Biochemist: A tryptophan in a loop stands out at this site, next to a helix rich in aromatic residues. The target is an acylphosphatase from Fusobacterium, and the binder is a nanobody.

The target sequence is: MTTFHYIISGKVQGVGYRFYVGFRLEKLGVKGLVRNLENGDVELFMQGDEEQVFIGEKYIKMGTPWSKVQNIEKEMVEMKEFSKFNIEY

The starting nanobody is: QVQLQESGGGLVQPGGSLRLSCAASGFPSSRYAMGWFRQAPGKEREFVAASVAFLGITNYADSVKGRFTISTDNAKNTVYLQMNSLNSGDTAVYYCAAGVPDSYALTDESQYKYWGQGTQVTVSS

Here is the predicted structure of the unmutated complex.
Amino acid sequence: MTTFHYIISGKVQGVGYRFYVGFRLEKLGVKGLVRNLENGDVELFMQGDEEQVFIGEKYIKMGTPWSKVQNIEKEMVEMKEFSKFNIEY
Amino acid sequence: QVQLQESGGGLVQPGGSLRLSCAASGFPSSRYAMGWFRQAPGKEREFVAASVAFLGITNYADSVKGRFTISTDNAKNTVYLQMNSLNSGDTAVYYCAAGVPDSYALTDESQYKYWGQGTQVTVSS
Repeated sequence: MTTFHYIISGKVQGVGYRFYVGFRLEKLGVKGLVRNLENGDVELFMQGDEEQVFIGEKYIKMGTPWSKVQNIEKEMVEMKEFSKFNIEY
Repeated sequence: QVQLQESGGGLVQPGGSLRLSCAASGFPSSRYAMGWFRQAPGKEREFVAASVAFLGITNYADSVKGRFTISTDNAKNTVYLQMNSLNSGDTAVYYCAAGVPDSYALTDESQYKYWGQGTQVTVSS
């Protein structure tokens, strides 16, 4: 089980991104969290197996009908113990 | 422009059924949070049901759970509220609403930016 950290930039706040992407990630069975940052970016941690991460990254890139994802920074990080996928507001 | 048009309201006897329709234009309703709210005379408007069809989400007020069903017809871009086992407490103006689904708080009116004009449902013996 591997943990990745993402910073998503673009038109990604106020456009349903956290809920849409977070709900689909939760349904996929990954753990982690998603939250808005003060600079207008979205921060996301995803913890899951290789297949889950592969599919989950498609959701992250797809965003929502109202979003425009312009950049995604990805970094593998040390394991964080998440019990579920949390959408922070 | 986003527009919502309700129809299907009317007079019905207790125990009866009615299906409300909400024709949406200017947006794909399956991607939005689509909600039904109602307002009885002298009362605050209250949540009835909501869905985000693309995500497979439905939510119902406790007072209607098991009796009402929200559904969609994507080809017609229309959302329905099937109302069964109606009683006098269901008498109200019913509103269709739409918004960007920003949270699990689909019961919150503030999530819905667009509203229809309302359709009257009257349940009388």

How do they fit together?

Structural biologist: Every structure and effect here is a prediction, with no binding measurements behind it. Numbering runs sequentially along each chain, not by an antibody scheme. The tryptophan is the target's W66, beside P65, and the helix presents F19, Y20, F23, R24 and E26. The nanobody's CDR1 meets the tryptophan loop, CDR2 lies on the helix, and CDR3 spans both, also reaching target G14 to G16, I87 and Y89. Each round changes the nanobody and is compared with the template, the best design so far.

Biochemist: Does D102→H give better predicted affinity than the starting design has?

Structural biologist: Yes, better, and it becomes the template. In CDR3, aspartate hydrogen-bonds to the backbone of target G16. Histidine gives that up and rests against target G14 and V15, while the nanobody's Y104 loses touch with target I87. A flat ring may cover this loop more cheaply than a carboxylate, which is costly to strip of water.

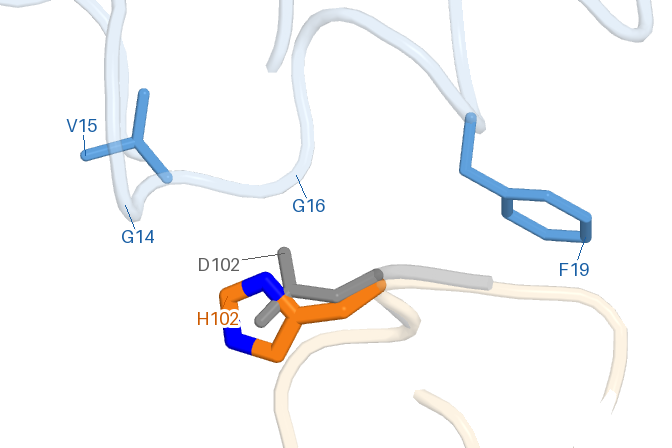
D102→H near target G14, V15 and G16, with the old side chain gray, the new one orange and target residues blue. Throughout, dashed lines are the polar contacts of just the one model drawn; a bond that most other predictions lack is treated as absent in the text.

Biochemist: Tighter or looser binding after L55→V?

Structural biologist: Much looser, by prediction. This CDR2 leucine nestles among target F19, Y20, F23 and R24, whereas the valine variant has no reliable placement on the target. Valine is also hydrophobic, but shorter and branched nearer the backbone, so it probably cannot fill the same space.

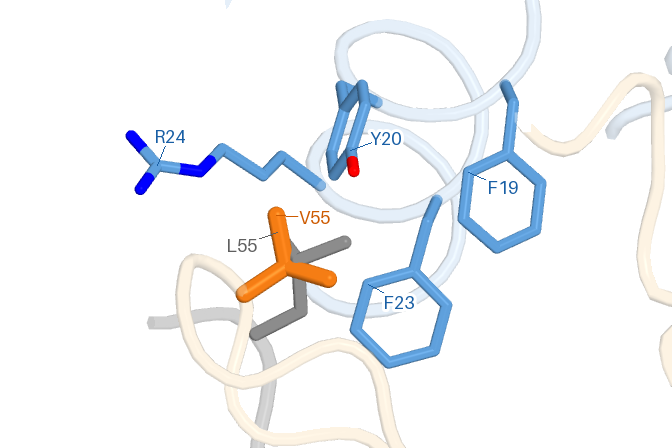
L55→V beside target F19, Y20, F23 and R24.

Biochemist: What happens to binding in the L55→H + Y104→R variant?

Structural biologist: It likely drops sharply, and no dependable complex emerges. In the template, CDR3's Y104 lies against target F19 and F23 and hydrogen-bonds to E26. Arginine could in principle pair with that glutamate, but both changes put more polar groups against aromatic rings. Either could be responsible.

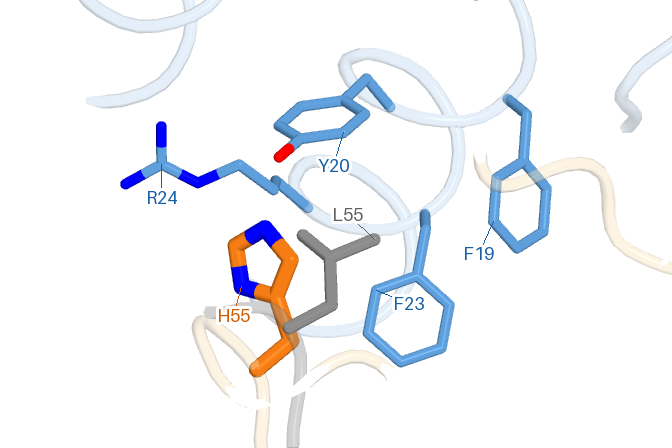
L55→H overlaid on the earlier pose, with target F19, Y20, F23 and R24.

Biochemist: Does P101→K + Y104→F improve on the template's affinity?

Structural biologist: No, predicted affinity is far poorer, and the binding geometry becomes uncertain. CDR3's P101 sits among target F19, Y20 and W66. Lysine would bring charge into that aromatic cluster and loosen a backbone that proline restrains, while phenylalanine lacks the hydroxyl for target E26. The two costs cannot be separated.

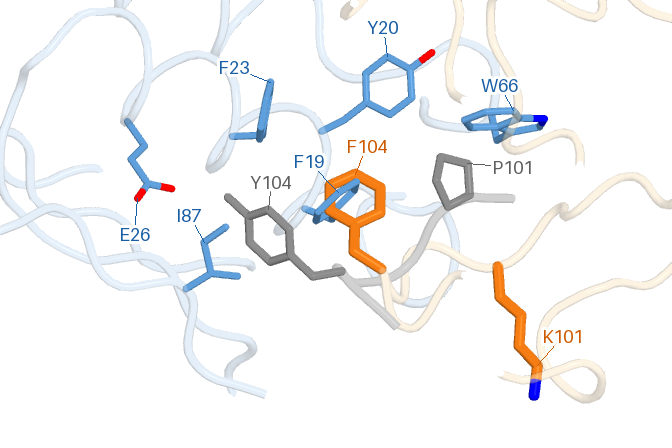
P101→K + Y104→F overlaid on the earlier pose, with target F19, Y20, F23, E26 and W66.

Biochemist: Is binding tighter or looser with Y32→F + L55→V?

Structural biologist: It is expected to be far looser, without a trustworthy pose. CDR1's Y32 both leans on target W66 and hydrogen-bonds to it, and phenylalanine keeps only the ring. But L55→V does comparable damage alone, so this says little about the hydroxyl.

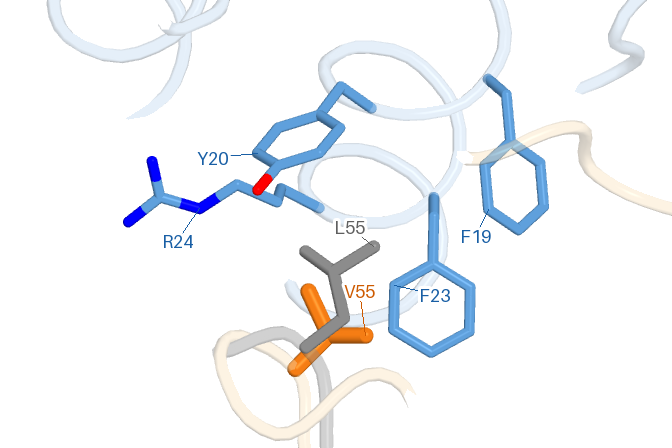
L55→V overlaid on the earlier pose, among target F19, Y20, F23 and R24.

Biochemist: Where does binding go with Y32→D + L55→M?

Structural biologist: Probably steeply down, with no settled position for the nanobody. Aspartate removes the ring that meets target W66, and methionine replaces a compact, branched group on the helix with a flexible chain. Both are plausible liabilities.

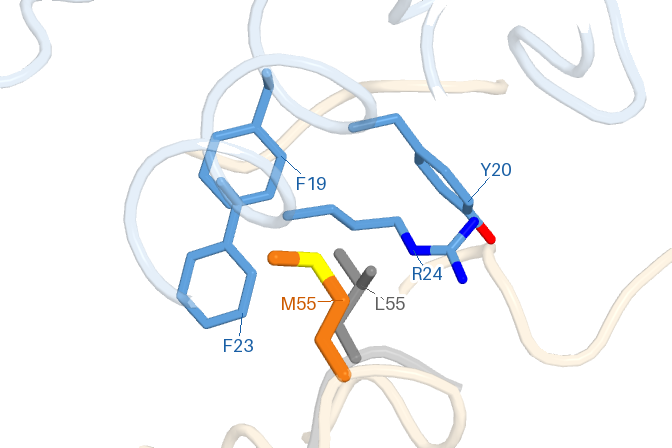
L55→M overlaid on the earlier pose, with target F19, Y20, F23 and R24.

Biochemist: Does V100→M bring better affinity than the template has?

Structural biologist: No, much poorer in the prediction. This CDR3 valine touches target W66, and methionine alone is enough to leave the complex ill-defined. Hydrophobicity is apparently insufficient. The longer chain may not fit, or the loop may depend on valine's branching next to the backbone.

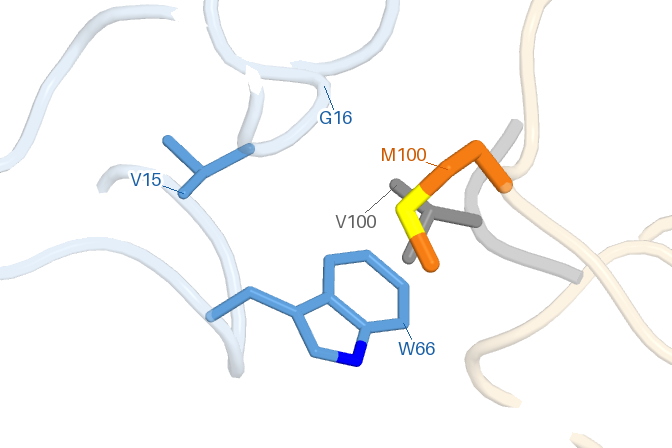
V100→M overlaid on the earlier pose, near target V15, G16 and W66.

Biochemist: Tighter or looser after F54→M + I57→Q?

Structural biologist: Considerably looser, as modelled, with no convincing docking. These CDR2 residues flank L55 on the target helix, F54 against Y20 and R24, and I57 against F19 and F23. Losing a ring on one side and adding a polar amide on the other may weaken that nonpolar cover, though neither change is isolated.

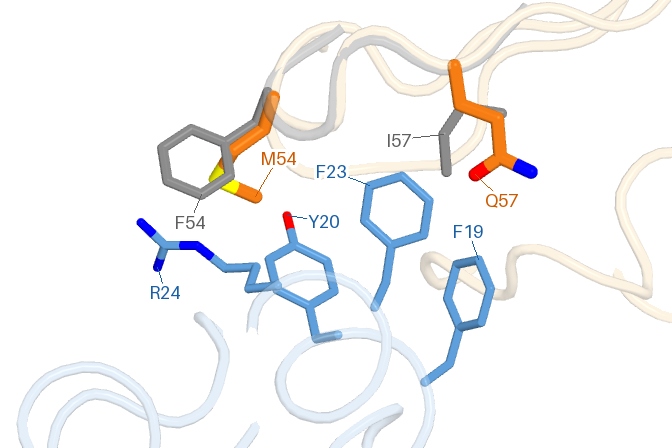
F54→M + I57→Q overlaid on the earlier pose, along target F19, Y20, F23 and R24.

Biochemist: What becomes of binding with Y32→V + Y104→F?

Structural biologist: It likely falls a long way, and the pose is unresolved. Valine cannot reproduce tyrosine's broad contact or hydrogen bond with target W66, and phenylalanine cannot hydrogen-bond to target E26. Both variants containing Y104→F fare badly, but each carries another change.

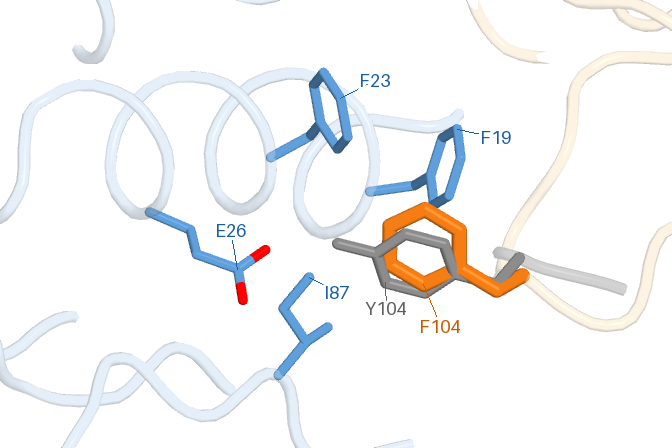
Y104→F beside target F19, F23, E26 and I87.

Biochemist: Is affinity better with R31→Y than with the template?

Structural biologist: Yes, predicted affinity is better, so Y31 joins H102 in the template. This CDR1 arginine touches target P65 and hydrogen-bonds through its own backbone to target Y20. Tyrosine preserves both interactions and also reaches W66. Its ring probably complements the proline and tryptophan better than a flexible, charged chain does.

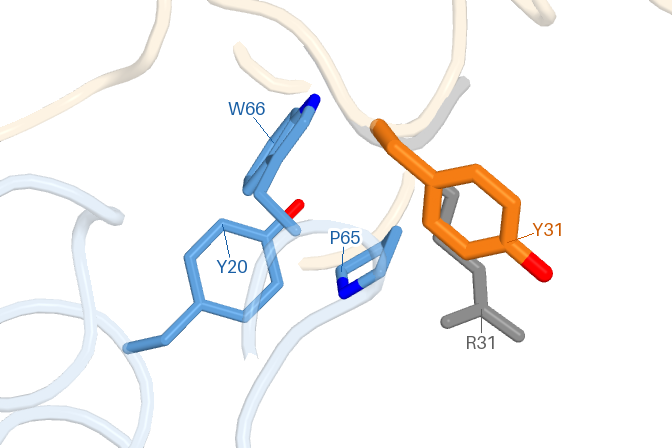
R31→Y beside target Y20, P65 and W66.

Biochemist: Does L55→I make binding tighter or looser?

Structural biologist: Far looser, computationally, leaving no clear bound arrangement. Isoleucine matches leucine in size but, like valine, branches next to the backbone. That suggests the space among target F19, Y20, F23 and R24 selects for shape as well as oiliness.

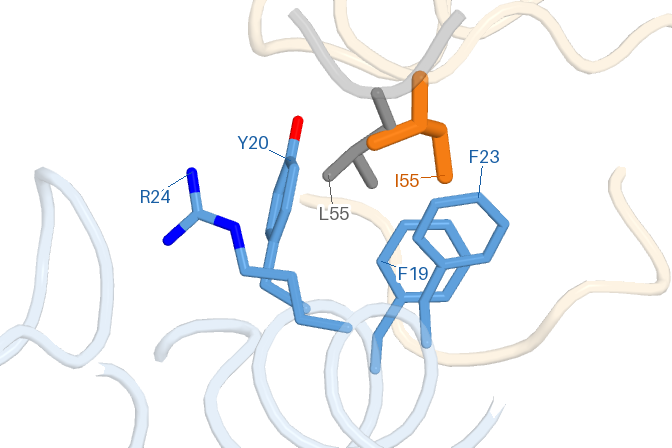
L55→I among target F19, Y20, F23 and R24.

Biochemist: What happens to binding with V100→N + H102→V?

Structural biologist: It likely declines greatly, and the interface can no longer be assigned. In the current template, H102 touches target G14 and V15 and makes a backbone hydrogen bond with target Y89. Valine removes its ring, while asparagine makes the neighbour of target W66 polar. Either might unsettle CDR3.

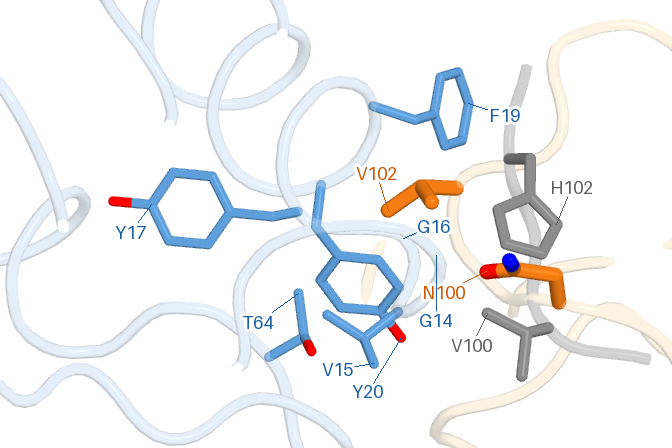
V100→N + H102→V overlaid on the earlier pose, near target G14, V15, G16 and F19.

Biochemist: Does Y31→L + S103→G give better affinity than the template?

Structural biologist: No, the predicted affinity is much poorer and the placement doubtful. Leucine removes the ring against target P65 and W66. Glycine removes the small side chain touching target Y89 and may make CDR3 floppier. This round cannot apportion the loss.

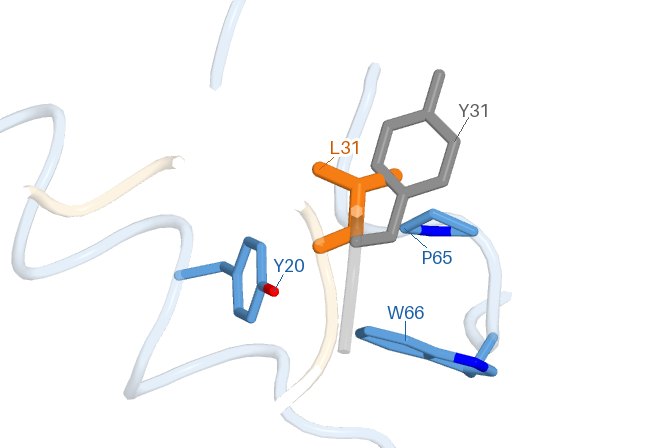
Y31→L beside target Y20, P65 and W66.

Biochemist: Tighter or looser with V100→I + T107→S?

Structural biologist: Tighter, by prediction, and both changes enter the template. Isoleucine meets target W66 just as valine does, position 107 in CDR3 has no persistent target contact either way, and H102 loses its contact with target V15. The contacts do not explain the gain. Unlike methionine, isoleucine adds bulk while keeping valine's branching, which may help, but serine could also act indirectly.

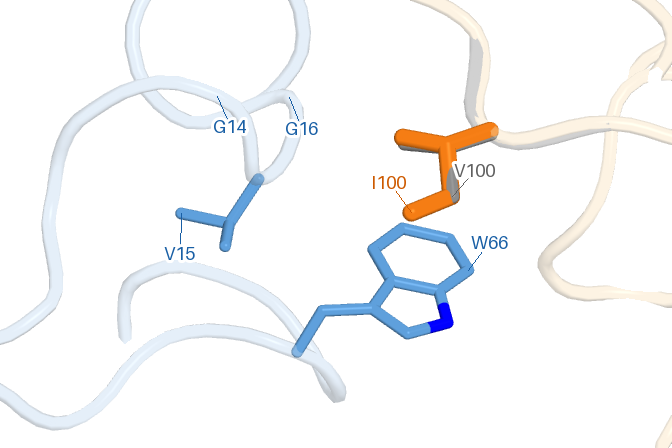
V100→I near target G14, V15, G16 and W66.

Biochemist: What does Y31→L on its own do to binding?

Structural biologist: It likely goes down, so tyrosine stays. Leucine retains the backbone hydrogen bond to target Y20 and the contact with P65, but misses W66, as arginine does. The nanobody's I100 picks up target V15, apparently without compensating. The milder loss hints that S103→G contributes to the earlier pair's drop, although the template differs.

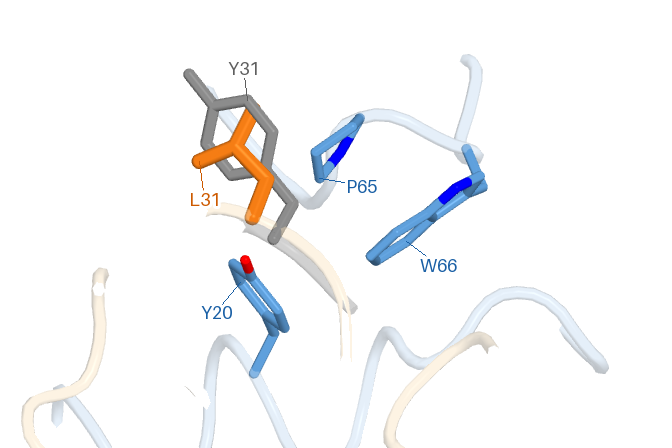
Y31→L with target Y20, P65 and W66.

Biochemist: Does L55→M + Y104→M raise affinity above the template's?

Structural biologist: No, computed affinity is far poorer, though the complex stays defined. M55 keeps target Y20, F23 and R24 but loses F19. M104 keeps target F19 and F23 but loses the hydrogen bond to E26, and H102's backbone bond with target Y89 also disappears. Nanobody V52 now touches target F19, and I100 touches V15, but this extra nonpolar contact seems not to make up the difference.

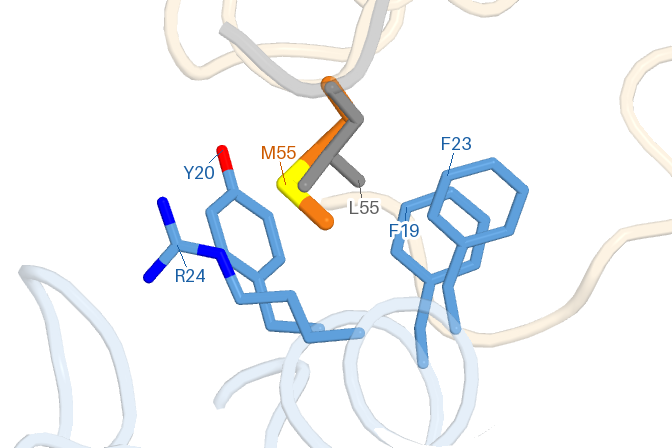
L55→M against target F19, Y20, F23 and R24.

Biochemist: Is binding tighter or looser after Y32→R + L55→R?

Structural biologist: Much looser is the expectation, with no credible pose. Arginine can stack on aromatic rings, but at 55 it would bring positive charge close to target R24, and at 32 it replaces the tyrosine fitted against target W66. Their individual effects are unknown.

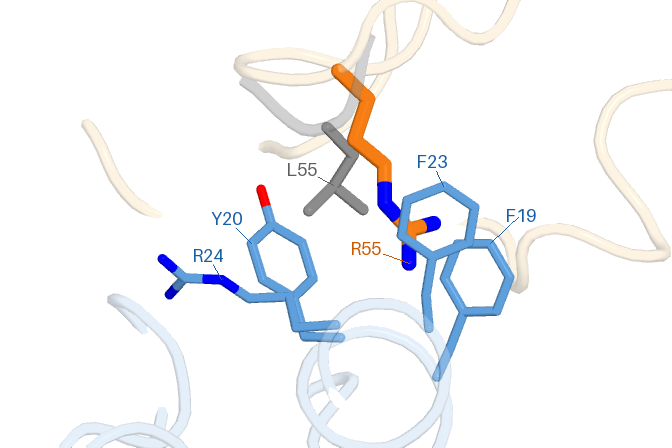
L55→R overlaid on the earlier pose, with target F19, Y20, F23 and R24.

Biochemist: Which design comes out best overall?

Structural biologist: The one carrying R31→Y + V100→I + D102→H + T107→S. It has a confidently modelled interface and is predicted to bind far better than the start.

Its sequence is: QVQLQESGGGLVQPGGSLRLSCAASGFPSSYYAMGWFRQAPGKEREFVAASVAFLGITNYADSVKGRFTISTDNAKNTVYLQMNSLNSGDTAVYYCAAGIPHSYALSDESQYKYWGQGTQVTVSS

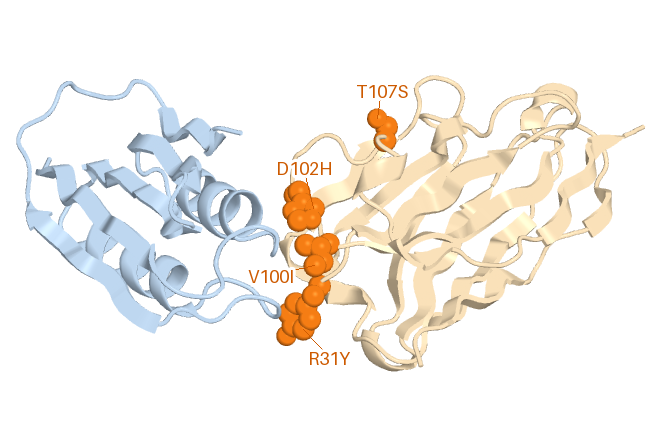
The final complex, with the target pale blue, the nanobody pale orange and side chains that differ from the start as orange spheres.

Biochemist: So what does this target want from a binder?

Structural biologist: The predictions favor closely fitted cover for its aromatic residues. On the target helix, that means leucine at nanobody position 55, where even valine and isoleucine fare badly. The best design flanks it with F54 and I57 and keeps Y104, whose ring meets target F19 and F23 while its hydroxyl reaches E26.

Around target W66, they favor tyrosine at 31 and a branched hydrophobic residue at 100, alongside the original Y32 and P101. The preference for isoleucine over valine at 100 remains tied to S107. Beside target G14, histidine at 102 is favored over aspartate, with S103 retained against target Y89.

The case for keeping nanobody residues 32, 54, 57, 101, 103 and 104 rests on their contacts and on paired changes, so it is less certain. Within that limit, the predictions argue against reshaping L55, putting methionine at 100, adding charged or polar groups against the aromatic patch, or giving up the tyrosines that supply both a ring and a hydrogen bond.